# Interface mutations in a minibinder against a Streptomyces DUF4440 protein

A loop phenylalanine, flanked by an asparagine and a glycine, marks the site considered here on a DUF4440 domain-containing protein from Streptomyces. The binder is a 70-residue design with three helices. All structures and outcomes are computed, and none has been tested by experiment.

Target sequence: MFGTPAQEAAVREAVADAGKYQSDPEHFLPLHTPDVEIVNFGGRRVAGREALGEAMRAALASPLAEVATTVEITGVRFPREGVAVVAAVKRVHDARKEPDGGGPALPATSGQLTYLLVEGADGAWRISLAQTTPTTF

Starting binder: SELERYTERSYMAAENLFFSDDEEGERIMEEIRRILEELERKKPRVKEGRRLIRFLEEVIEAYEEELRER

The two are predicted to dock like this:
């Protein structure tokens, strides 16, 4: 009963949009609930959409702007109505446009990403929790 | 691999730095300096390792500039 094909497609689109807008706070932040919590790659928790925006903008003004992520969904499940859990592989890599022009490429790494999304009253699916666990020790 | 482990530690520390308050930030800066010392001691000849060193140096500079503006 939970997780119709249309709902799964909407969840996958929301996750894809989060990747697409990862450097665009104006479009990235509305993909999250106001009370979203993010546990970042290093284990630090950011609570609330406003705080997420502040952290995102600070990171984008730093050398982290040259580092981007891609997300490959490995599973979507709906443990109850209006709730989705997405498993994914998150890859972190050099996002520079001219790799040879700026010297050697930044190294890459990966991790396991879990998203929890909720369906809002407007029918939109939004990220309520995201957590990345590094796969390297 | 060893480079992969340093890369992971470096990205984790850098991201945590910009998500931290001042007290947590100083502890994370010490971790970044420790990573740098380990990488410098290994004198990596592969370009990815040298680029990681430069990335961390730039992160330190960016954070120190941010602190001056607070």
């Amino acid at each position: 009963m939970f997780g119709t094909p249309a709902q799964e497609a909407a969840v996958r689109e929301a996750v894809a949009d989060a990747g697409k807008y990862q450097s665009d706070p104006e479009h990235f932040l509305p993909l999250h609930t106001p009370d979203v919590e993010i546990v970042n790659f290093g284990g630090r928790r950011v609570a609330g959409r406003e705080a997420l925006g502040e952290a995102m903008r600070a990171a984008l003004a730093s050398p982290l702007a040259e580092v981007a992520t891609t997300v490959e969904i490995t599973g979507v499940r709906f443990p109850r109505e209006g709730v989705a859990v997405v498993a994914a592989v998150k890859r972190v890599h050099d996002a520079r446009k001219e790799p040879d022009g700026g010297g050697p490429a930044l190294p890459a790494t990966s991790g396991q990403l879990t998203y929890l999304l909720v369906e809002g009253a407007d029918g939109a699916w939004r990220i309520s929790l995201a957590q990345t666990t590094p796969t390297t020790f | 691999s060893e480079l992969e482990r340093y890369t992971e530690r470096s990205y984790m520390a850098a991201e945590n730095l910009f998500f931290s308050d001042d007290e947590e930030g100083e502890r994370i800066m010490e971790e970044i300096r420790r990573i740098l010392e380990e990488l410098e001691r290994k004198k990596p000849r592969v370009k990815e390792g040298r680029r990681l060193i430069r990335f961390l140096e730039e992160v330190i500079e960016a954070y120190e500039e941010e602190l001056r503006e607070r």

That phenylalanine is target F41, and binder helix 1 meets it with E8, M12 and E15. Further along the helix, binder N16 and F19 face target N40 and R44, while F18 lies against target S62 and L64. Helix 2 offers E24 to target R44, and helix 3 gathers F55, E58 and V59 around target P63. Each step mutates the binder and is compared with the baseline, the best design up to that point.

## Step 1: E4L

E4L comes out ahead in the prediction and becomes the baseline. Near the start of helix 1, the glutamate only grazes target T109, whereas leucine rests against target P107, T109 and T136. A nonpolar side chain probably suits the proline ring and threonine methyl groups better.

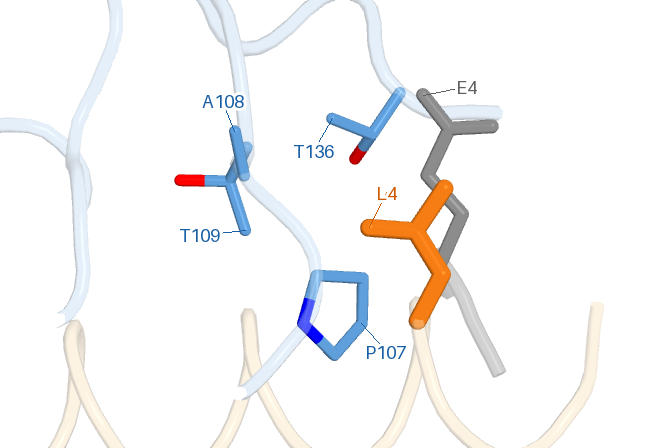
E4L beside target P107, A108, T109 and T136, with the old side chain in gray, the new one in orange and target residues in blue. The close-ups each come from a single predicted structure, whose polar contacts are dashed; the text goes by what most predictions agree on, which may be fewer bonds.

## Step 2: F19Y, L52R and V59T

Together, F19Y, L52R and V59T fall far behind and are discarded. In the baseline, binder F19 covers target N40, V46 and A55, while binder L52 and V59 in helix 3 touch target L106 and P63, respectively. The variant cannot be placed reliably. Added polarity at these packing positions may be responsible, but no single mutation can be blamed.

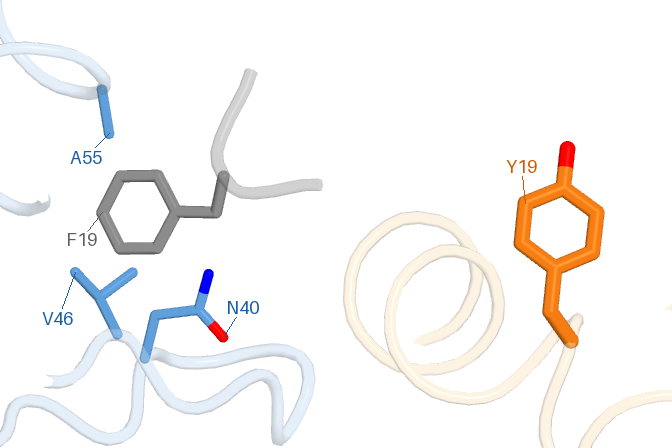
F19Y, with the variant laid onto the earlier pose, near target N40, V46 and A55.

## Step 3: I28P

I28P comes out about level, so the baseline stands. This helix 2 isoleucine has no stable target contact, and proline just brushes target R44. Binder R51 loses a hydrogen bond to the target R96 backbone and a salt bridge to target E98, at no evident cost.

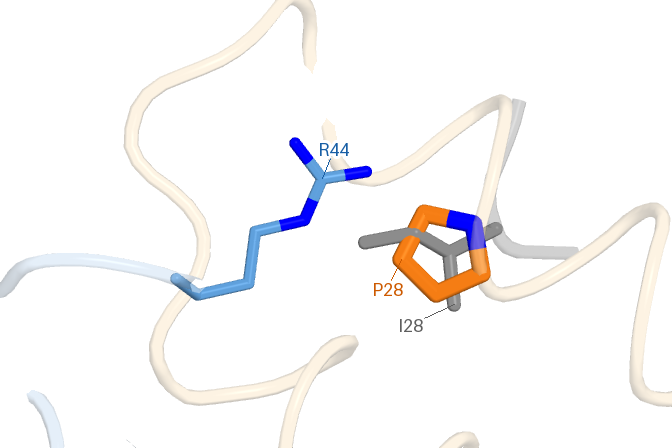
I28P near target R44.

## Step 4: R5E

The prediction is essentially unchanged by R5E, which is not kept. Neither side chain at this helix 1 position engages the target consistently, which may explain why reversing the charge matters so little.

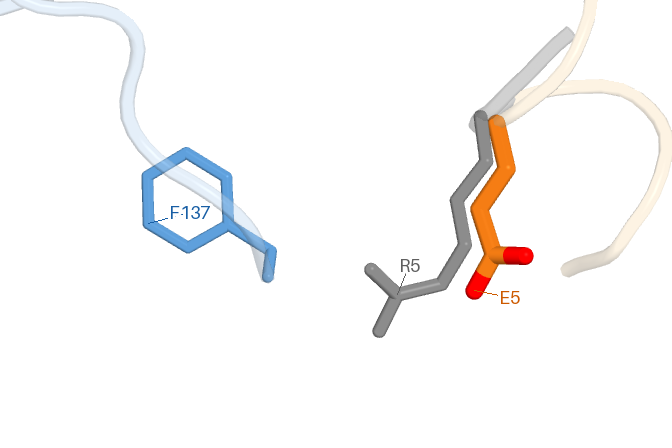
R5E with target F137.

## Step 5: L3V, E8L and E66L

The combination of L3V, E8L and E66L finishes level with the baseline and is set aside. Binder L8 keeps the contact with target T109 and adds target F41, P134 and F137. Position 3 still meets target P107, and position 66 still skims target A58. Binder N16 and E24 stop packing against target R44, so gains and losses may cancel.

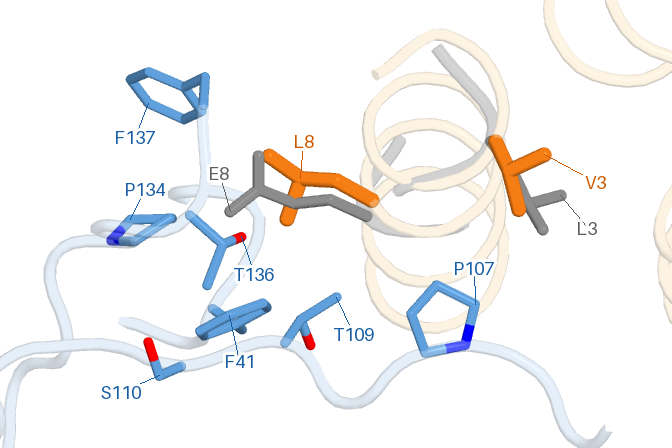
E8L and L3V among target F41, P107, T109, P134 and F137.

## Step 6: A14L, R51A and R54N

With A14L, R51A and R54N, the design comes out behind, and the baseline holds. In helix 3, A51 gives up the arginine's salt bridges to target D94 and E98 and its hydrogen bond to the target R96 backbone. In helix 1, the larger L14 makes less contact with target L64 than alanine does. These losses plausibly outweigh any relief from removing positive charges near target R96, although the mutations are not separated.

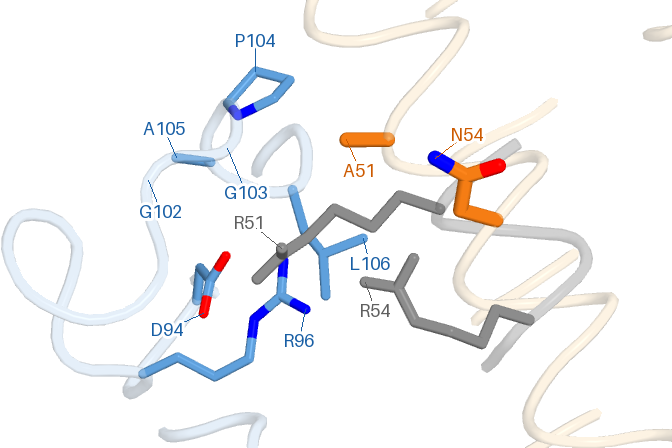
R51A and R54N near target D94, R96 and G102 through L106.

## Step 7: N16H

N16H lands behind in the prediction and is dropped. The helix 1 asparagine hydrogen-bonds to target N40, whereas histidine bonds to the backbone of target G42 and R44. Binder L3 and L4 also leave target P107, and binder M12 leaves target P134. The bulkier ring may shift the helix in a way that new contacts elsewhere do not repay.

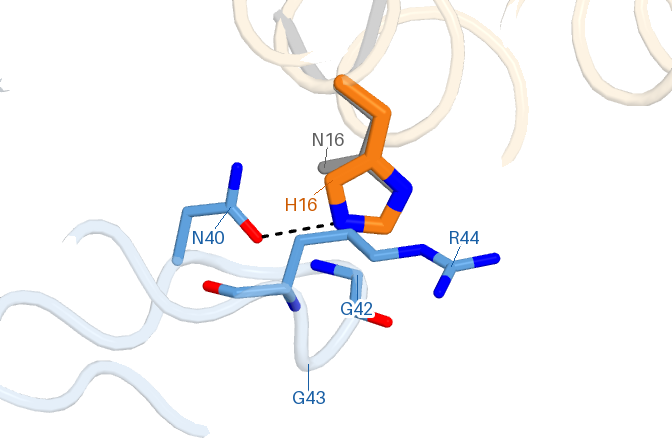
N16H beside target N40, G42, G43 and R44.

## Step 8: V59W

V59W comes out far behind, and valine stays. The small helix 3 side chain sits against target P63, and with tryptophan no dependable binding arrangement emerges. The indole is probably too large for this space.

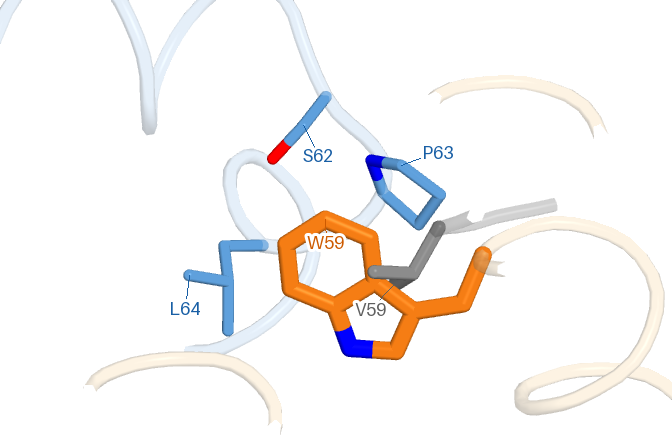
V59W with target S62, P63 and L64.

## Step 9: F19R

F19R roughly ties with the baseline and is not adopted. Phenylalanine's packing against target N40, V46 and A55 gives way to a salt bridge with target E54, contact with target A58 and a backbone hydrogen bond to target R44. Polar interactions seem to compensate for the lost ring without surpassing it.

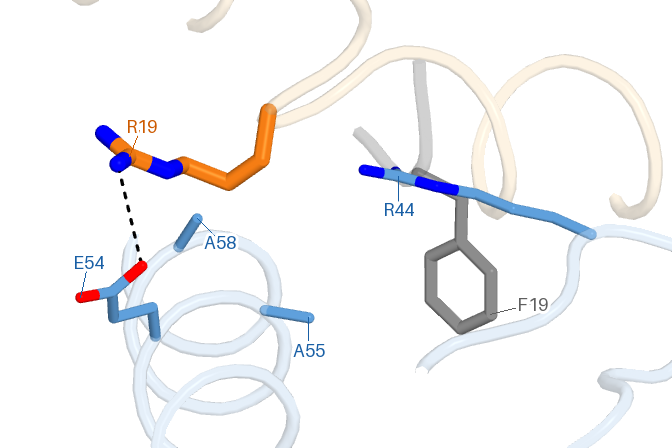
F19R, with the old binder laid onto the new pose, near target R44, E54, A55 and A58.

## Step 10: R51G and E58V

Pairing R51G with E58V puts the design far behind, and neither is retained. Baseline R51 forms salt bridges with target D94 and E98, and E58 lies against target P63. The variant has no trustworthy placement. Glycine and valine both favor helices less than the residues they replace, but this step cannot apportion the loss.

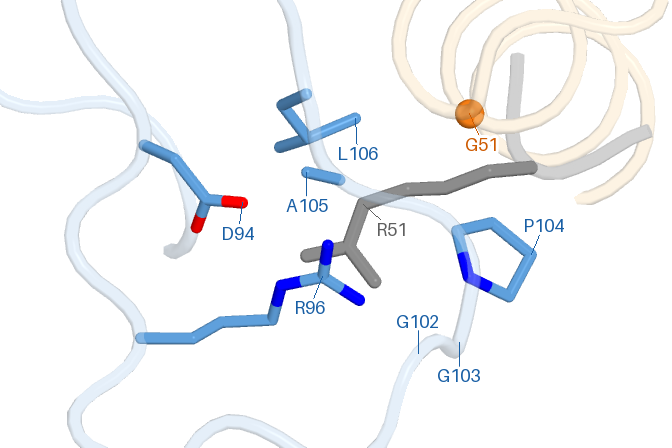
R51G near target D94, R96 and G102 through L106.

## Step 11: E15M

E15M moves ahead in the prediction and is carried forward. Glutamate at this helix 1 position touches target N40, while methionine reaches target F41 and L64. Its flexible, nonpolar chain likely fits between these hydrophobic residues better than a carboxylate. Binder N16 also gains a hydrogen bond to the target R44 backbone.

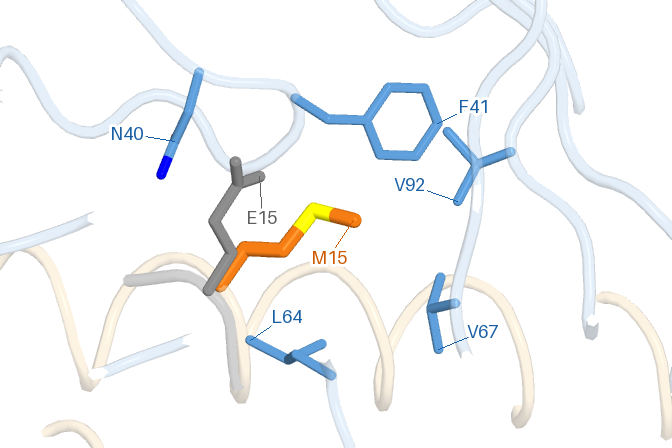
E15M among target N40, F41, L64, V67 and V92.

## Step 12: L3V, F18V and E24I

L3V, F18V and E24I together come out far behind the new baseline and are rejected. Binder V3 still touches target P107. V18 retains target A58, A59 and L64 but no longer reaches S62, and binder I24 makes only glancing contact with target R44. Reduced coverage at positions 18 and 24 is a plausible cause, with their shares unknown.

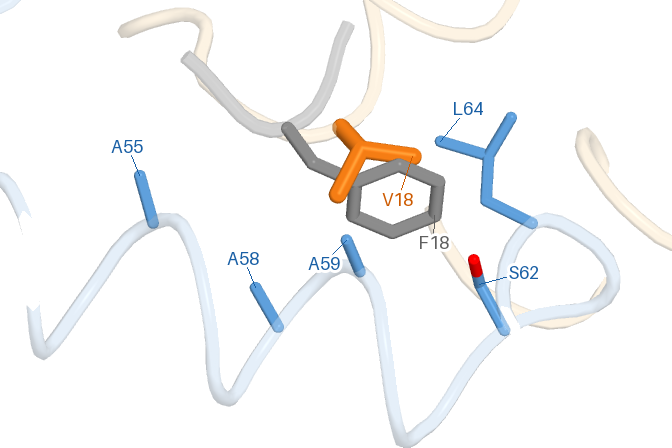
F18V beside target A55, A58, A59, S62 and L64.

## Step 13: N16S

N16S falls behind, leaving the baseline as it is. Serine keeps the hydrogen bond to the target G42 backbone but loses those to target N40 and the R44 backbone, and binder F19 slips off target N40. The shorter side chain apparently cannot span the same polar groups.

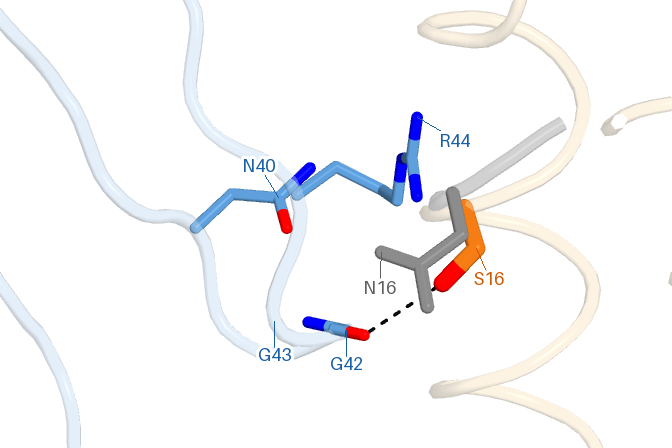
N16S with target N40, G42, G43 and R44.

## Step 14: F55L

The prediction places F55L behind, so phenylalanine remains. Its ring projects from helix 3 onto target P63 and V67, whereas leucine meets target R96 instead. Binder M15 also loses target F41 and L64, suggesting that the ring supports a hydrophobic cluster shared by helices 1 and 3.

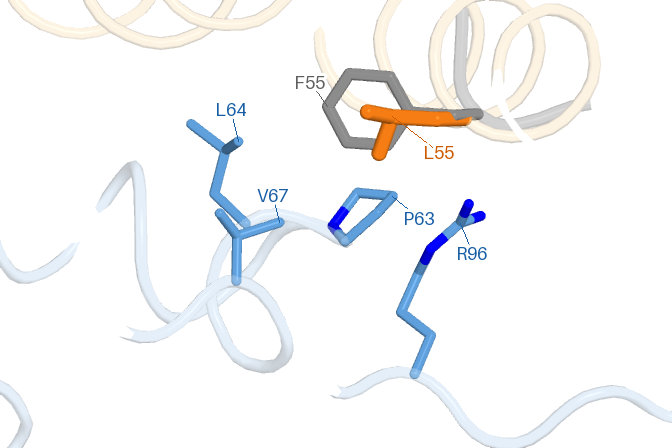
F55L near target P63, L64, V67 and R96.

## Step 15: L4F and E24K

L4F with E24K ends up far behind and is discarded. Binder F4 trades target P107 for T109 while keeping T136. K24 replaces packing against target R44 with a nearby like charge. Repulsion and a poorer fit of the ring could each contribute.

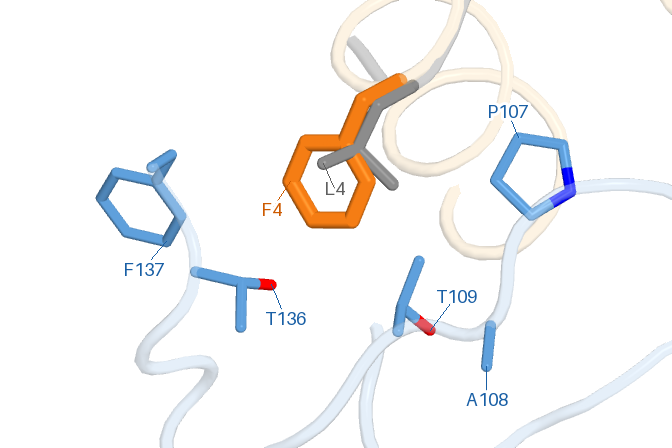
L4F beside target P107, A108, T109, T136 and F137.

## Step 16: E58V

On its own, E58V comes out far behind and is not kept. Glutamate lies against target P63, while the valine variant cannot be positioned with confidence. This mutation could therefore account for the result of step 10, leaving the effect of R51G unresolved.

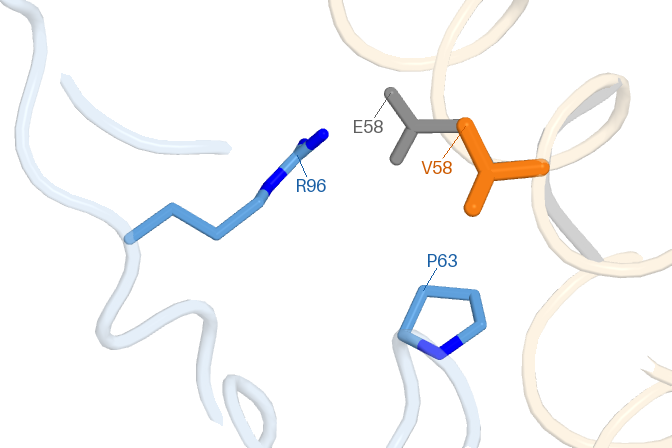
E58V with target P63 and R96.

## Step 17: E58I

E58I also trails far behind in the prediction, and glutamate stays. Isoleucine still touches target P63, but binder F18 loses target A58 and A59, and binder A62 loses target S62. Both replacements at position 58 are uncharged and branch close to the backbone. They may disturb the seating of helix 3 or remove a useful negative charge near target R96.

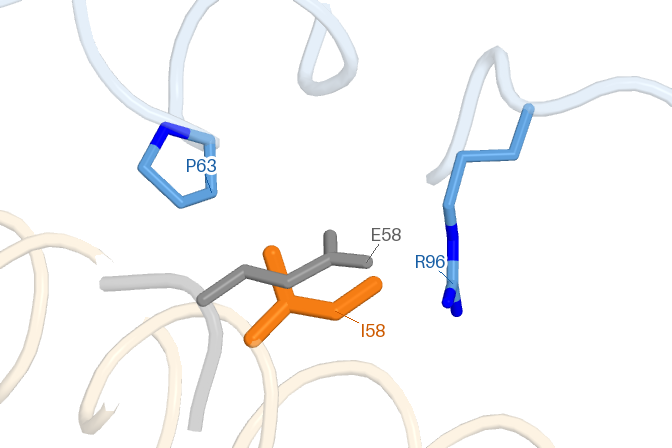
E58I with target P63 and R96.

## Step 18: N16S, F19W and I28T

The set N16S, F19W and I28T comes out ahead, and all three enter the baseline. Binder W19 keeps the packing against target N40, R44, V46 and A55 and extends to target I38 and L52. S16 gives up the asparagine's hydrogen bonds, and position 28 has no persistent contact before or after. Since N16S alone falls behind, the broader indole is the likeliest source of the gain, though it is not tested alone.

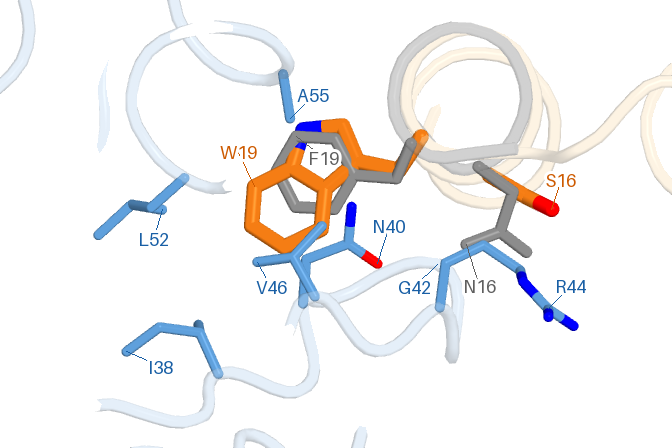
F19W and N16S among target I38, N40, G42, R44, V46, L52 and A55.

## Step 19: E8M and K43L

E8M and K43L bring the design out ahead in the prediction, and both are kept. Binder M8 exchanges glutamate's packing and hydrogen bond at target T136 for contact with target F41 and P134, retaining T109. Binder Y11 gains a hydrogen bond to the target D94 backbone. Loop position 43 has no steady contact in either form, which points to methionine without proving its role. Leucine makes similar contacts in step 5, among different mutations, with no net gain.

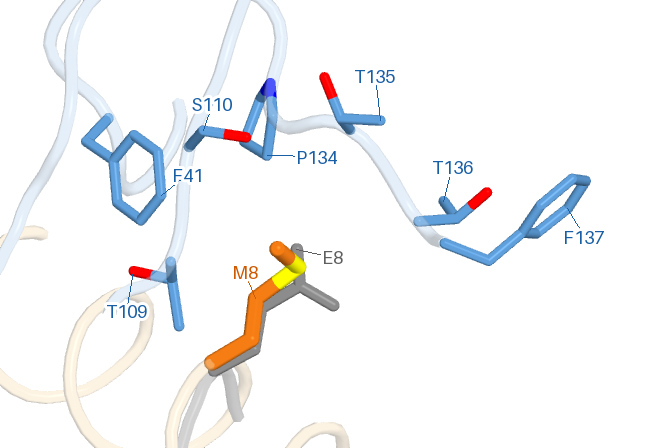
E8M among target F41, T109, P134, T136 and F137.

## The resulting design

The best design is that of step 19, carrying E4L, E8M, E15M, N16S, F19W, I28T and K43L. It comes out far ahead of the start, with a confidently predicted interface. In this final model, binder S16, S20 and T28 hydrogen-bond to target R44, and binder E58 forms a salt bridge with target R96.

Final binder: SELLRYTMRSYMAAMSLFWSDDEEGERTMEEIRRILEELERKLPRVKEGRRLIRFLEEVIEAYEEELRER

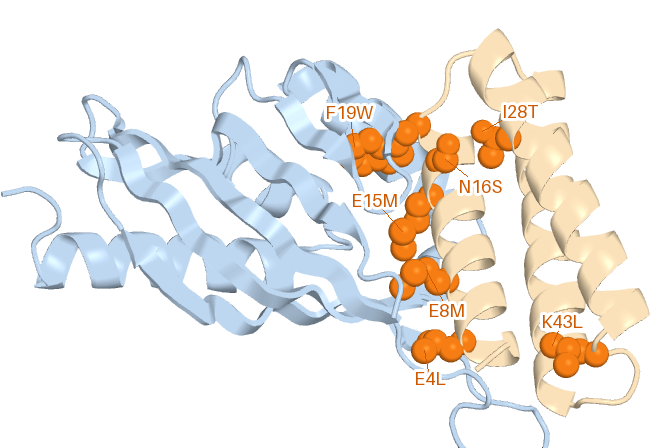
The whole final complex, with the target in pale blue, the binder in pale orange and side chains that differ from the start as orange spheres.

## What the target wants from a binder

The predictions favor a largely nonpolar face on helix 1. Leucine at position 4 meets target P107, methionines at 8, 12 and 15 surround target F41, and Y11 covers target V67 and V92. Further on, they favor aromatic residues, with F18 against target A58, A59, S62 and L64, and W19 reaching target I38, V46 and L52. Position 16 suits a compact polar residue: asparagine beside F19, with serine accepted in the company of W19 and T28.

On helix 3, the favored arrangement is F55, E58 and a small V59 around target P63, with R51 paired to target D94. The predictions argue against tryptophan at 59, valine or isoleucine at 58, leucine at 55 and histidine at 16. Less certainly, because the evidence comes from combined mutations, they also disfavor shrinking binder F18, removing binder R51 and placing a positive charge at position 24 beside target R44.